The target, a bacterial ornithine cyclodeaminase (possibly one domain of it): MSSGPEFLTATTSKTPLFDGNDLQPGTHVTGVGAFTPEMQEIDVNTIKRARVIVDSREACMAEAGDIIKTNAHIEAELGDIVNGKYPGRNNNEEITFFKSVGLAAQDAAAAAAVLARAEVQRLGTMVEMD

The starting design, a 68-residue minibinder: SLRERLRELFKDDLLEALDEFIRAHGVDFDVDDDDDWKKVANGEISSPDPRSARAVLAAFLAAALLSN

Computed backbone of the complex, before any changes:
């Protein structure tokens, strides 16, 4: 099984953390920070390149600055993929972005540690928290 | 199965750490139960404070389904 880079962002930044044009083909990005409309970790360049998947359309459209500020097109909810209504990864070149606003600030460090450990063990690449 | 896919991607000690995090948030969740993972995907898990646990579980599931 081929593996590509993974990035995780779990910050309260109000401005993007990186330029989406620098992402390698096949990258998966996980955004669990930026849980208010004025926060933003992910730029428009990432959104233009990526298939955007969310855990909840309603929550992300109301609260996720990464979605709101970029006017992102949400392609599917995670449930659509699991229920067979929308495909998972289509090819090894596409960029995928998963967004959730569910992470509470008091849990961010513990949650980020668990998620970062999963990404390092599998892919060896991650973006720092805070 | 989702359970089998997740076990292929992640070591047992990491899944145990995930399970400890989920229990600390009061979620009745079994990482070995495919039906519990379907509940995560459909937004159907319950707990006194489900948002953080659901977000972490959803991120793991998304990585399994979407990562190259």
């Amino acid at each position: 099984m081929s593996s590509g880079p993974e990035f995780l962002t779990a910050t309260t930044s109000k401005t993007p953390l990186f330029d989406g044009n620098d992402l390698q083909p096949g990258t998966h990005v996980t955004g669990v920070g930026a849980f208010t409309p004025e926060m933003q970790e992910i730029d428009v360049n990432t959104i233009k390149r990526a298939r955007v998947i969310v855990d909840s359309r309603e929550a992300c459209m109301a609260e996720a600055g990464d979605i709101i500020k970029t006017n992102a097109h949400i392609e599917a909810e995670l449930g659509d993929i699991v229920n067979g209504k929308y495909p998972g990864r289509n090819n090894n070149e596409e960029i995928t972005f998963f967004k959730s606003v569910g992470l509470a600030a008091q849990d961010a460090a513990a949650a980020a540690a668990v998620l970062a450990r999963a990404e390092v063990q599998r892919l060896g690449t991650m973006v720092e928290m805070d | 199965s989702l359970r089998e896919r997740l076990r292929e991607l992640f070591k047992d000690d990491l899944l145990e750490a995930l399970d400890e995090f989920i229990r600390a948030h009061g979620v009745d969740f079994d990482v070995d139960d495919d039906d519990d993972w379907k509940k995560v995907a459909n937004g159907e898990i319950s707990s006194p404070d489900p948002r953080s646990a659901r977000a972490v579980l959803a991120a793991f599931l998304a990585a399994a389904l979407l990562s190259n």

The binder's fourth helix lay across a largely hydrophobic site that included target Leu78, Phe98, Leu115 and the loop around Gly102. Its second helix followed the target helix bearing Asp107 and Val114, while its third met target Gly79, Val82 and Asn83. All structures and binding effects described here were computed, not measured. Each trial applied one or more swaps to the working design, the best found up to that point.

Trial 1 made R5K+A17Q+A62L, and the predicted outcome was a large loss of affinity. The variant could not be placed reliably on the target. Binder Arg5 and Ala17 had made little or no contact, whereas Ala62 had rested against target Leu78 and Phe98. Crowding by the larger leucine was a plausible cause, though it was not tested alone.

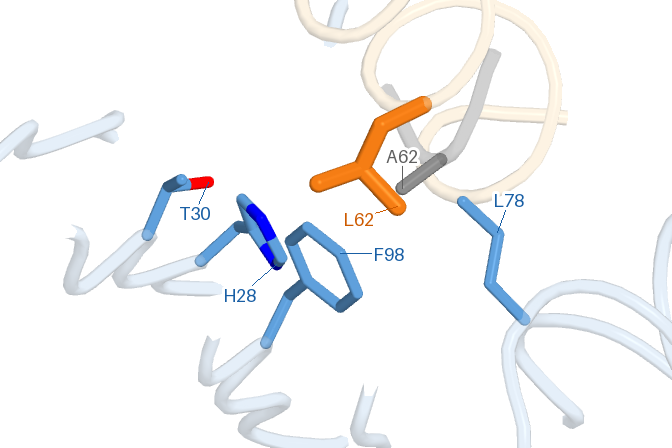
A62L beside target Leu78 and Phe98, with the old side chain gray, the new one orange and target residues blue. These views use one predicted model apiece and draw its polar contacts as dashes; the discussion ignores those that don't recur across predictions.

Trial 2 introduced A55L+L66Y, and the model showed looser binding. No dependable pose emerged. Binder Ala55 had lain against target Gly102 and Leu103, and binder Leu66 among target His28, Ile53, Gly88 and Thr96. Either enlarged side chain may have outgrown its space.

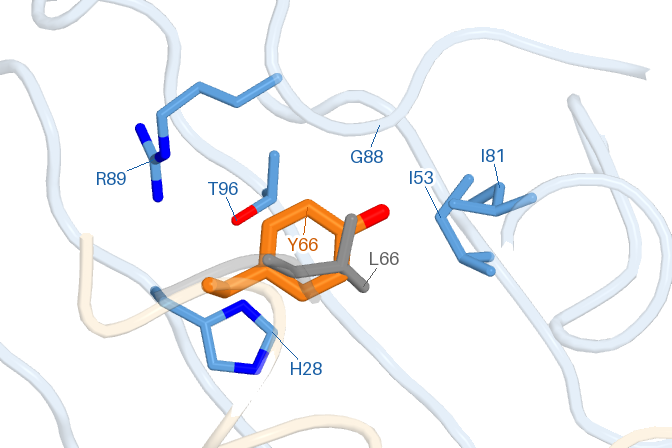
L66Y among target His28, Ile53, Gly88 and Thr96.

The L9F variant of trial 3 brought no predicted gain or loss. Binder Leu9, in the first helix, had only grazed target Met1 and Arg122, and phenylalanine merely brushed target Glu6. The ring apparently found no surface to bury itself against.

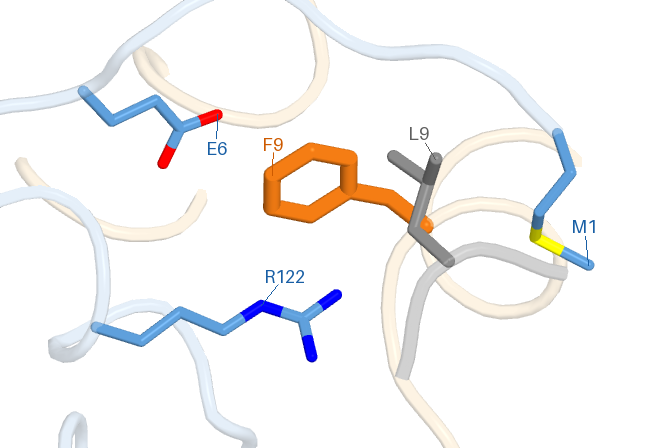
L9F near target Met1, Glu6 and Arg122.

For A59T, in trial 4, predicted binding persisted about unchanged. Binder Ala59 had packed against target Leu115, whereas threonine touched it lightly, along with target Thr30, Val32, Phe98 and Leu103. This part of the fourth helix seemed to accept a small branched side chain without rewarding it.

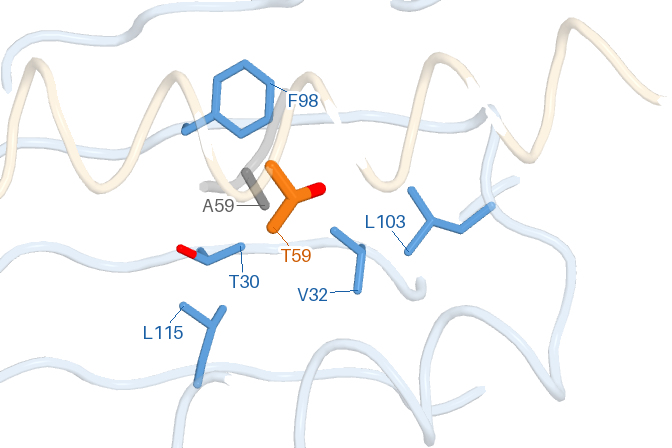
A59T with target Thr30, Val32, Phe98, Leu103 and Leu115.

Per the model, binding after K11N+H25N in trial 5 moved neither up nor down. Binder Asn11, in a loop, gained a hydrogen bond to target Gln121, while replacing binder His25 removed one to target Asp107. The two may have cancelled, or neither may have mattered much.

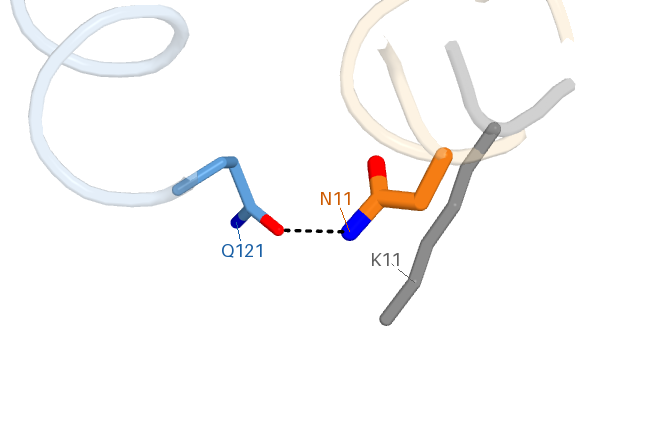
K11N beside target Gln121.

With S67G in trial 6, recognition of the target was expected to continue unaltered. Binder Ser67 had hydrogen-bonded to target Glu6, and glycine bonded through its backbone to target Arg89 instead. The binder's tail seemed able to exchange polar partners at little cost.

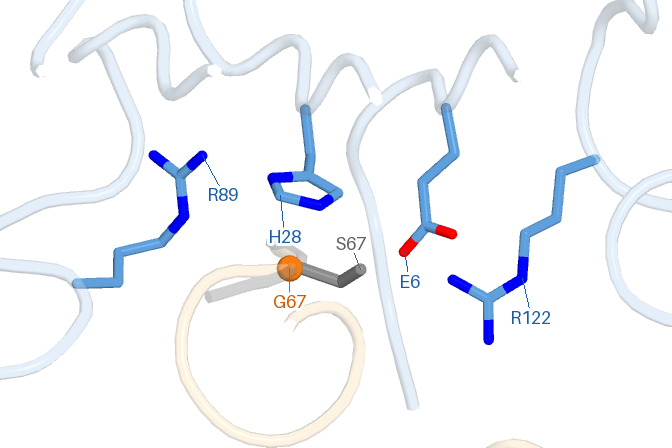
S67G near target Glu6 and Arg89.

Trial 7 made L65K+L66I, with a predicted loss of affinity. The model settled on no convincing pose. Binder Leu65 had leaned on target Ile81, so lysine may have put a charge against a nonpolar surface. Isoleucine, which branches closer to the backbone than leucine, may also have fitted poorly by target His28 and Ile53.

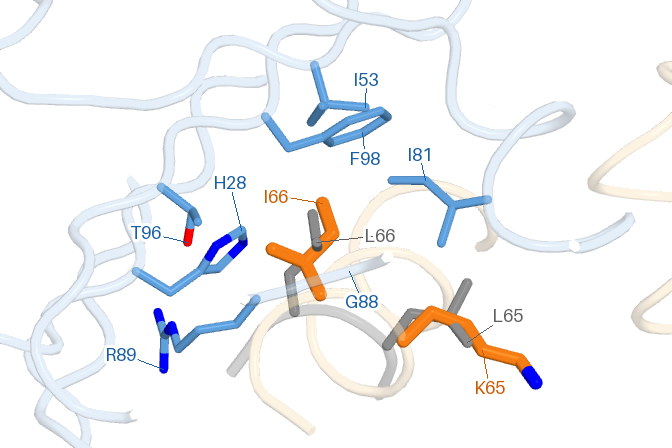
L65K+L66I with target His28, Ile53, Ile81 and Arg89.

Introducing S52F+A63Y+N68T in trial 8 left modelled binding steady. Binder Ser52 had hydrogen-bonded to target Gly102, Ala104 and Asp107, and phenylalanine traded those bonds for packing against target Asp107, Ala110 and Ala111. Binder Tyr63 reached target Glu6 and His28, and binder Thr68 bonded to the backbone of target Gly4 rather than Asn92. New packing may have offset the lost polar contacts.

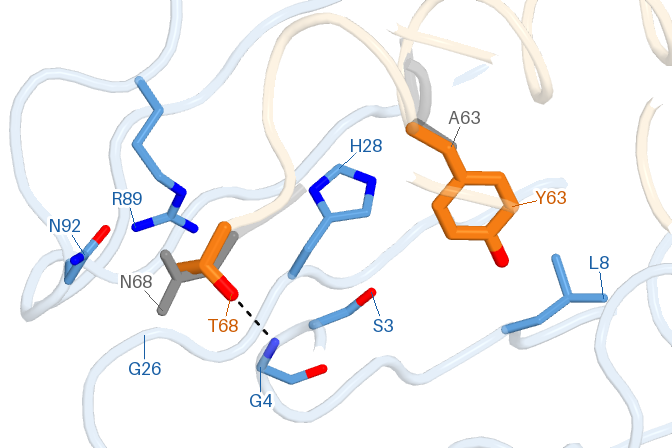
A63Y+N68T with target Gly4, His28, Arg89 and Asn92.

The K38D+V56L variant of trial 9 was predicted to bind no better and no worse. Binder Asp38 kept little of the lysine's contact with target Val82, and leucine moved the packing of binder position 56 from target Ala111 to Val114 and Leu115. One hydrophobic contact apparently stood in for another. The starting sequence remained the working design.

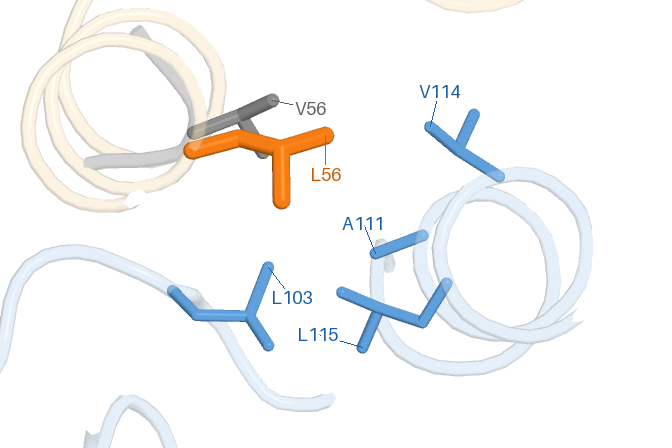
V56L beside target Ala111, Val114 and Leu115.

For A55S, in trial 10, predicted binding improved, and the swap entered the working design. Binder Ala55 had offered only packing against target Gly102 and Leu103. Serine stayed against Gly102 and added a hydrogen bond to target Ser100. Because the swap was made alone, the gain belonged to it, probably because a hydroxyl satisfied a nearby polar group while adding little bulk.

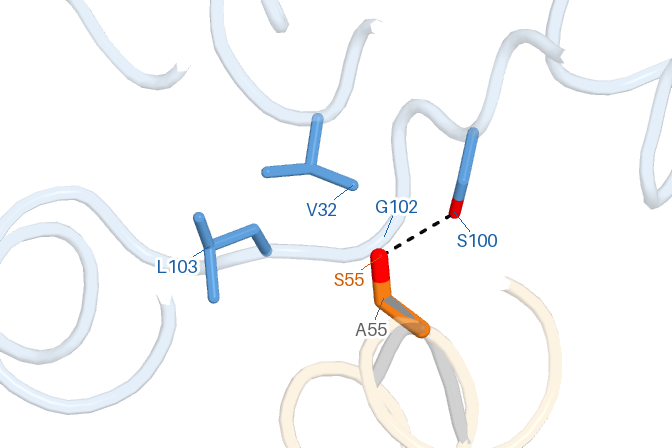
A55S with target Ser100, Gly102 and Leu103.

After R51Q+F60W in trial 11, computed binding moved downward from the working design. Glutamine gave up the salt bridge between binder Arg51 and target Glu63. Binder Trp60 kept the phenylalanine's contacts with target Val114 and Leu115 but lost Ala118. Either swap could have been responsible, and a new salt bridge from binder Arg54 to target Asp55 evidently did not compensate.

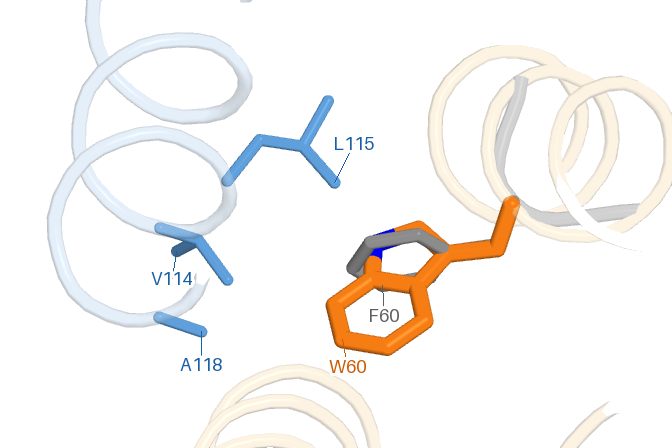
F60W beside target Val114, Leu115 and Ala118.

With N42H in trial 12, recognition was predicted to deteriorate. Histidine, in the binder's third helix, preserved the hydrogen bond to target Asn83 and pressed against target Gly79, but the backbone hydrogen bond between that glycine and binder Ala41 disappeared. The ring may have disturbed the close fit of the helices, since the same bond had been lost in earlier trials without penalty.

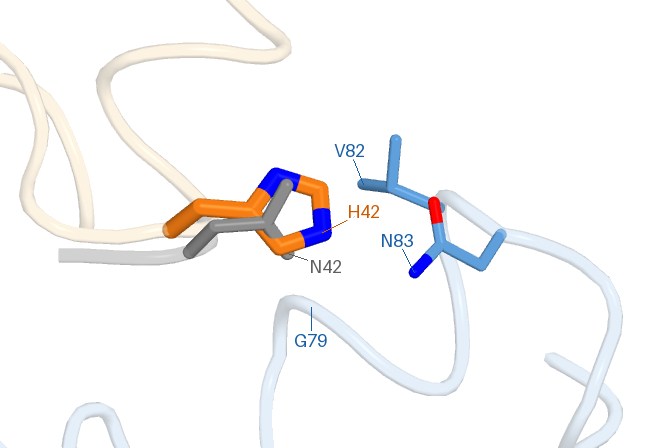
N42H with target Gly79, Val82 and Asn83.

Trial 13 made L14V+A41N+S55W, and the prediction was a large loss of affinity. No trustworthy complex resulted. Binder Leu14 had covered target Val114, Arg117 and Ala118, and binder Ala41 had sat close to target Leu78, Gly79 and Val82. Tryptophan at binder position 55 removed the hydroxyl and probably overfilled the space by target Ser100, although the other swaps may have contributed.

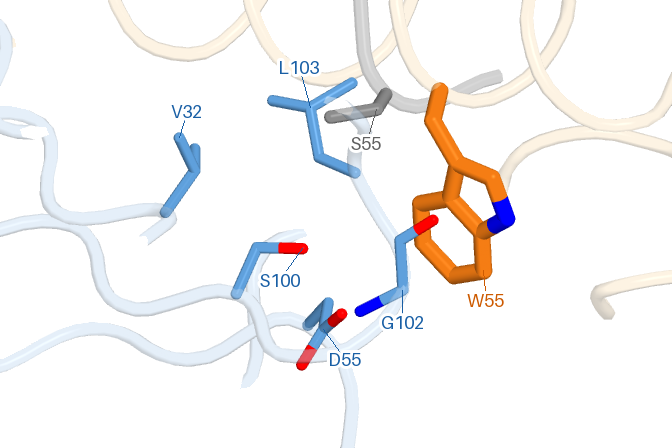
S55W among target Val32, Ser100, Gly102 and Leu103.

Trial 14 introduced A62G, and predicted binding held steady. Binder Ala62 had packed against target Phe98, which glycine only skimmed, while binder Leu65 and Leu66 picked up contacts with target Leu78 and Ile81, respectively. Less bulk seemed tolerable here, but alanine was retained.

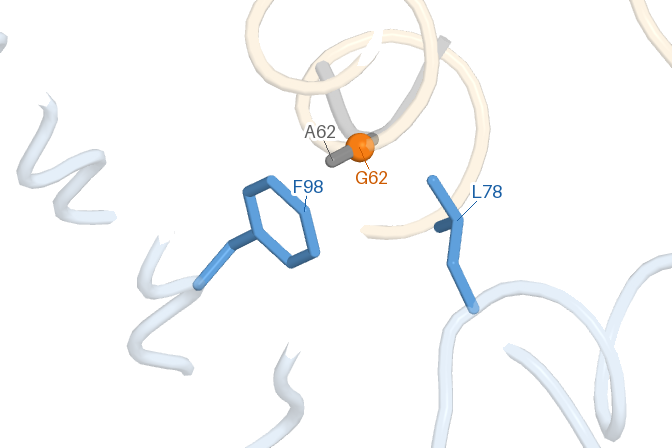
A62G beside target Leu78 and Phe98.

The F10H+S52A variant of trial 15 was predicted to bind worse and was dropped. Binder Ala52 kept the backbone bond to target Gly102 but lacked the serine's hydrogen bonds to target Ala104 and Asp107. Binder His10, like the phenylalanine before it, made only glancing contacts. Losing the hydroxyl without the broader packing of trial 8 was a possible explanation, though the swaps were not separated.

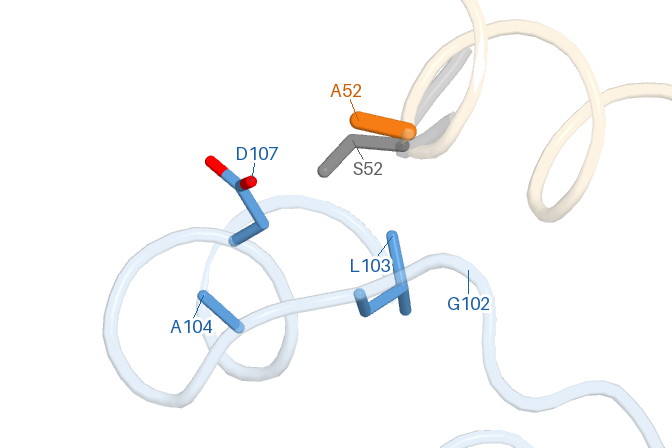
S52A with target Gly102, Ala104 and Asp107.

For L14E+K38R+P48S, in trial 16, modelled binding improved, and all three swaps were carried forward. Binder Glu14 lay against target Arg117 and Ala118, giving up the leucine's contact with Val114. Binder Arg38 scarcely reached target Val82, and binder position 48 made no lasting contact before or after. Elsewhere, binder Ser55 gained a hydrogen bond to the backbone of target Leu103. A negative charge near Arg117 may have helped, but the glutamate formed no salt bridge, and the contacts did not clearly explain the gain.

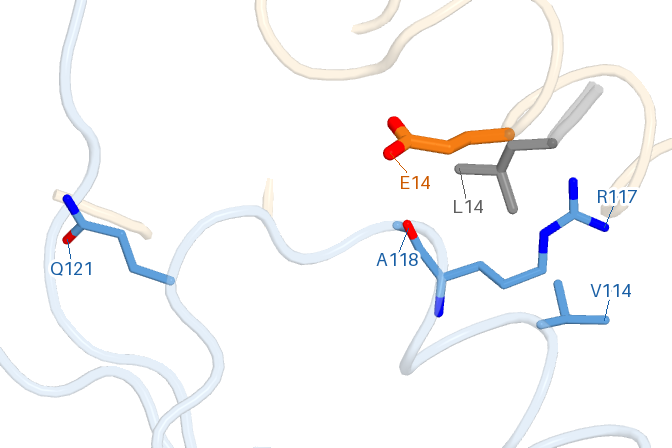
L14E near target Val114, Arg117 and Ala118.

Per the model, binding after A59S+A63G in trial 17 moved downward. Local contacts hardly changed: binder position 59 still met target Phe98 and Leu115, and position 63 still grazed target His28. However, binder Ser55 lost its hydrogen bonds to the backbone of target Gly102 and Leu103. Serine and glycine both favor helices less than alanine does, so the pair may have loosened the fourth helix.

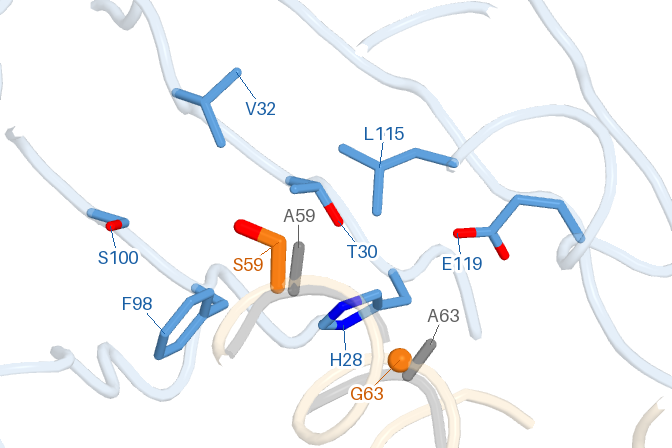
A59S+A63G with target His28, Phe98 and Leu115.

With L9E+A17R in trial 18, recognition was predicted to improve greatly, and both swaps joined the working design. Binder Leu9 had lacked a stable partner, but Glu9 formed a salt bridge with target Arg117 and a hydrogen bond to the backbone of target Ser2, despite the like charge of target Glu6 nearby. Binder Glu14 now also paired with Arg117, replacing binder Asp13, and binder Glu8 made a backbone bond to target Met1. Binder Arg17 only brushed target Ala113, Val114 and Ala116. The contacts pointed to the acidic residues gathered around Arg117, though neither swap was tested alone.

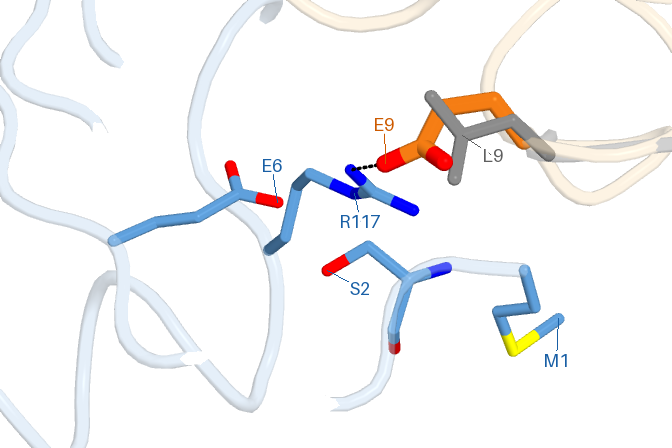
L9E with target Met1, Ser2, Glu6 and Arg117.

Trial 19 made F10W+A62N, and the predicted outcome was a large loss of affinity. Binder Asn62 hydrogen-bonded to target His28 and Thr30 but lost the alanine's contact with Leu78, while binder Trp10 lay against target Leu115 instead of Arg117. The whole binder shifted, breaking its bonds to target Met1 and Ser2. One or both larger side chains probably did not fit the earlier pose.

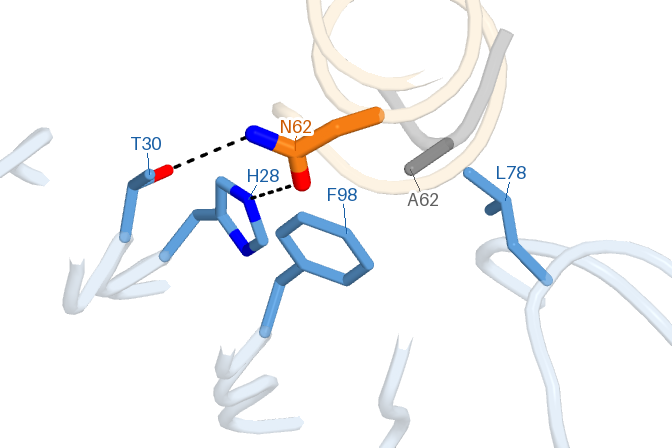
A62N among target His28, Thr30, Leu78 and Phe98.

The best design overall came from trial 18, carried L9E+L14E+A17R+K38R+P48S+A55S, and was predicted to bind far better than the start, with a confidently modelled interface.

Its sequence: SLRERLREEFKDDELERLDEFIRAHGVDFDVDDDDDWRKVANGEISSSDPRSARSVLAAFLAAALLSN

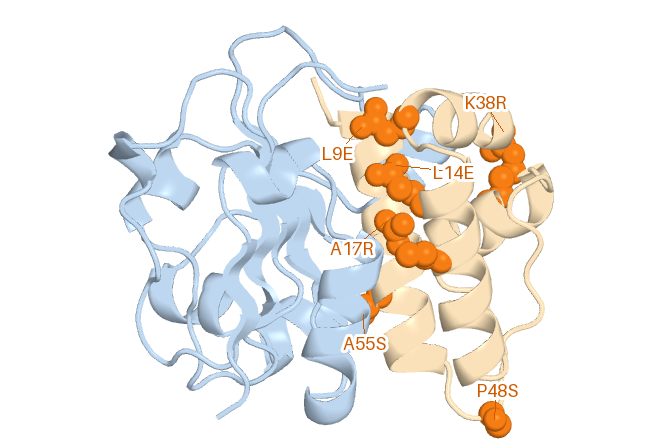
The whole final complex, with the target pale blue, the binder pale orange and side chains that differ from the start as orange spheres.

The predictions favored a binder whose fourth helix lay close against the target, with small side chains at its center: serine at position 55 to bond with target Ser100 and the adjoining loop, and alanines at 58, 59 and 62 over target Phe98. Around these, binder Leu18, Phe21, Val56 and Phe60 covered the target helix from Ala110 to Leu115, while binder Leu61, Leu65 and Leu66 met target Leu78, Ile81 and Ile53. The favored polar groups were glutamates at binder positions 9 and 14 for target Arg117, binder Arg51 for target Glu63, binder Ser52 for target Asp107, and binder Asn42 for target Asn83.

The predictions disfavored histidine at binder position 42. On the weaker evidence of combined swaps, they also argued against bulky residues at 55, anything larger than alanine at 62, replacing Phe10, Leu65 or Leu66, changing Arg51 and Phe60 together, and exchanging the alanines at 59 and 63 together for poorer helix formers.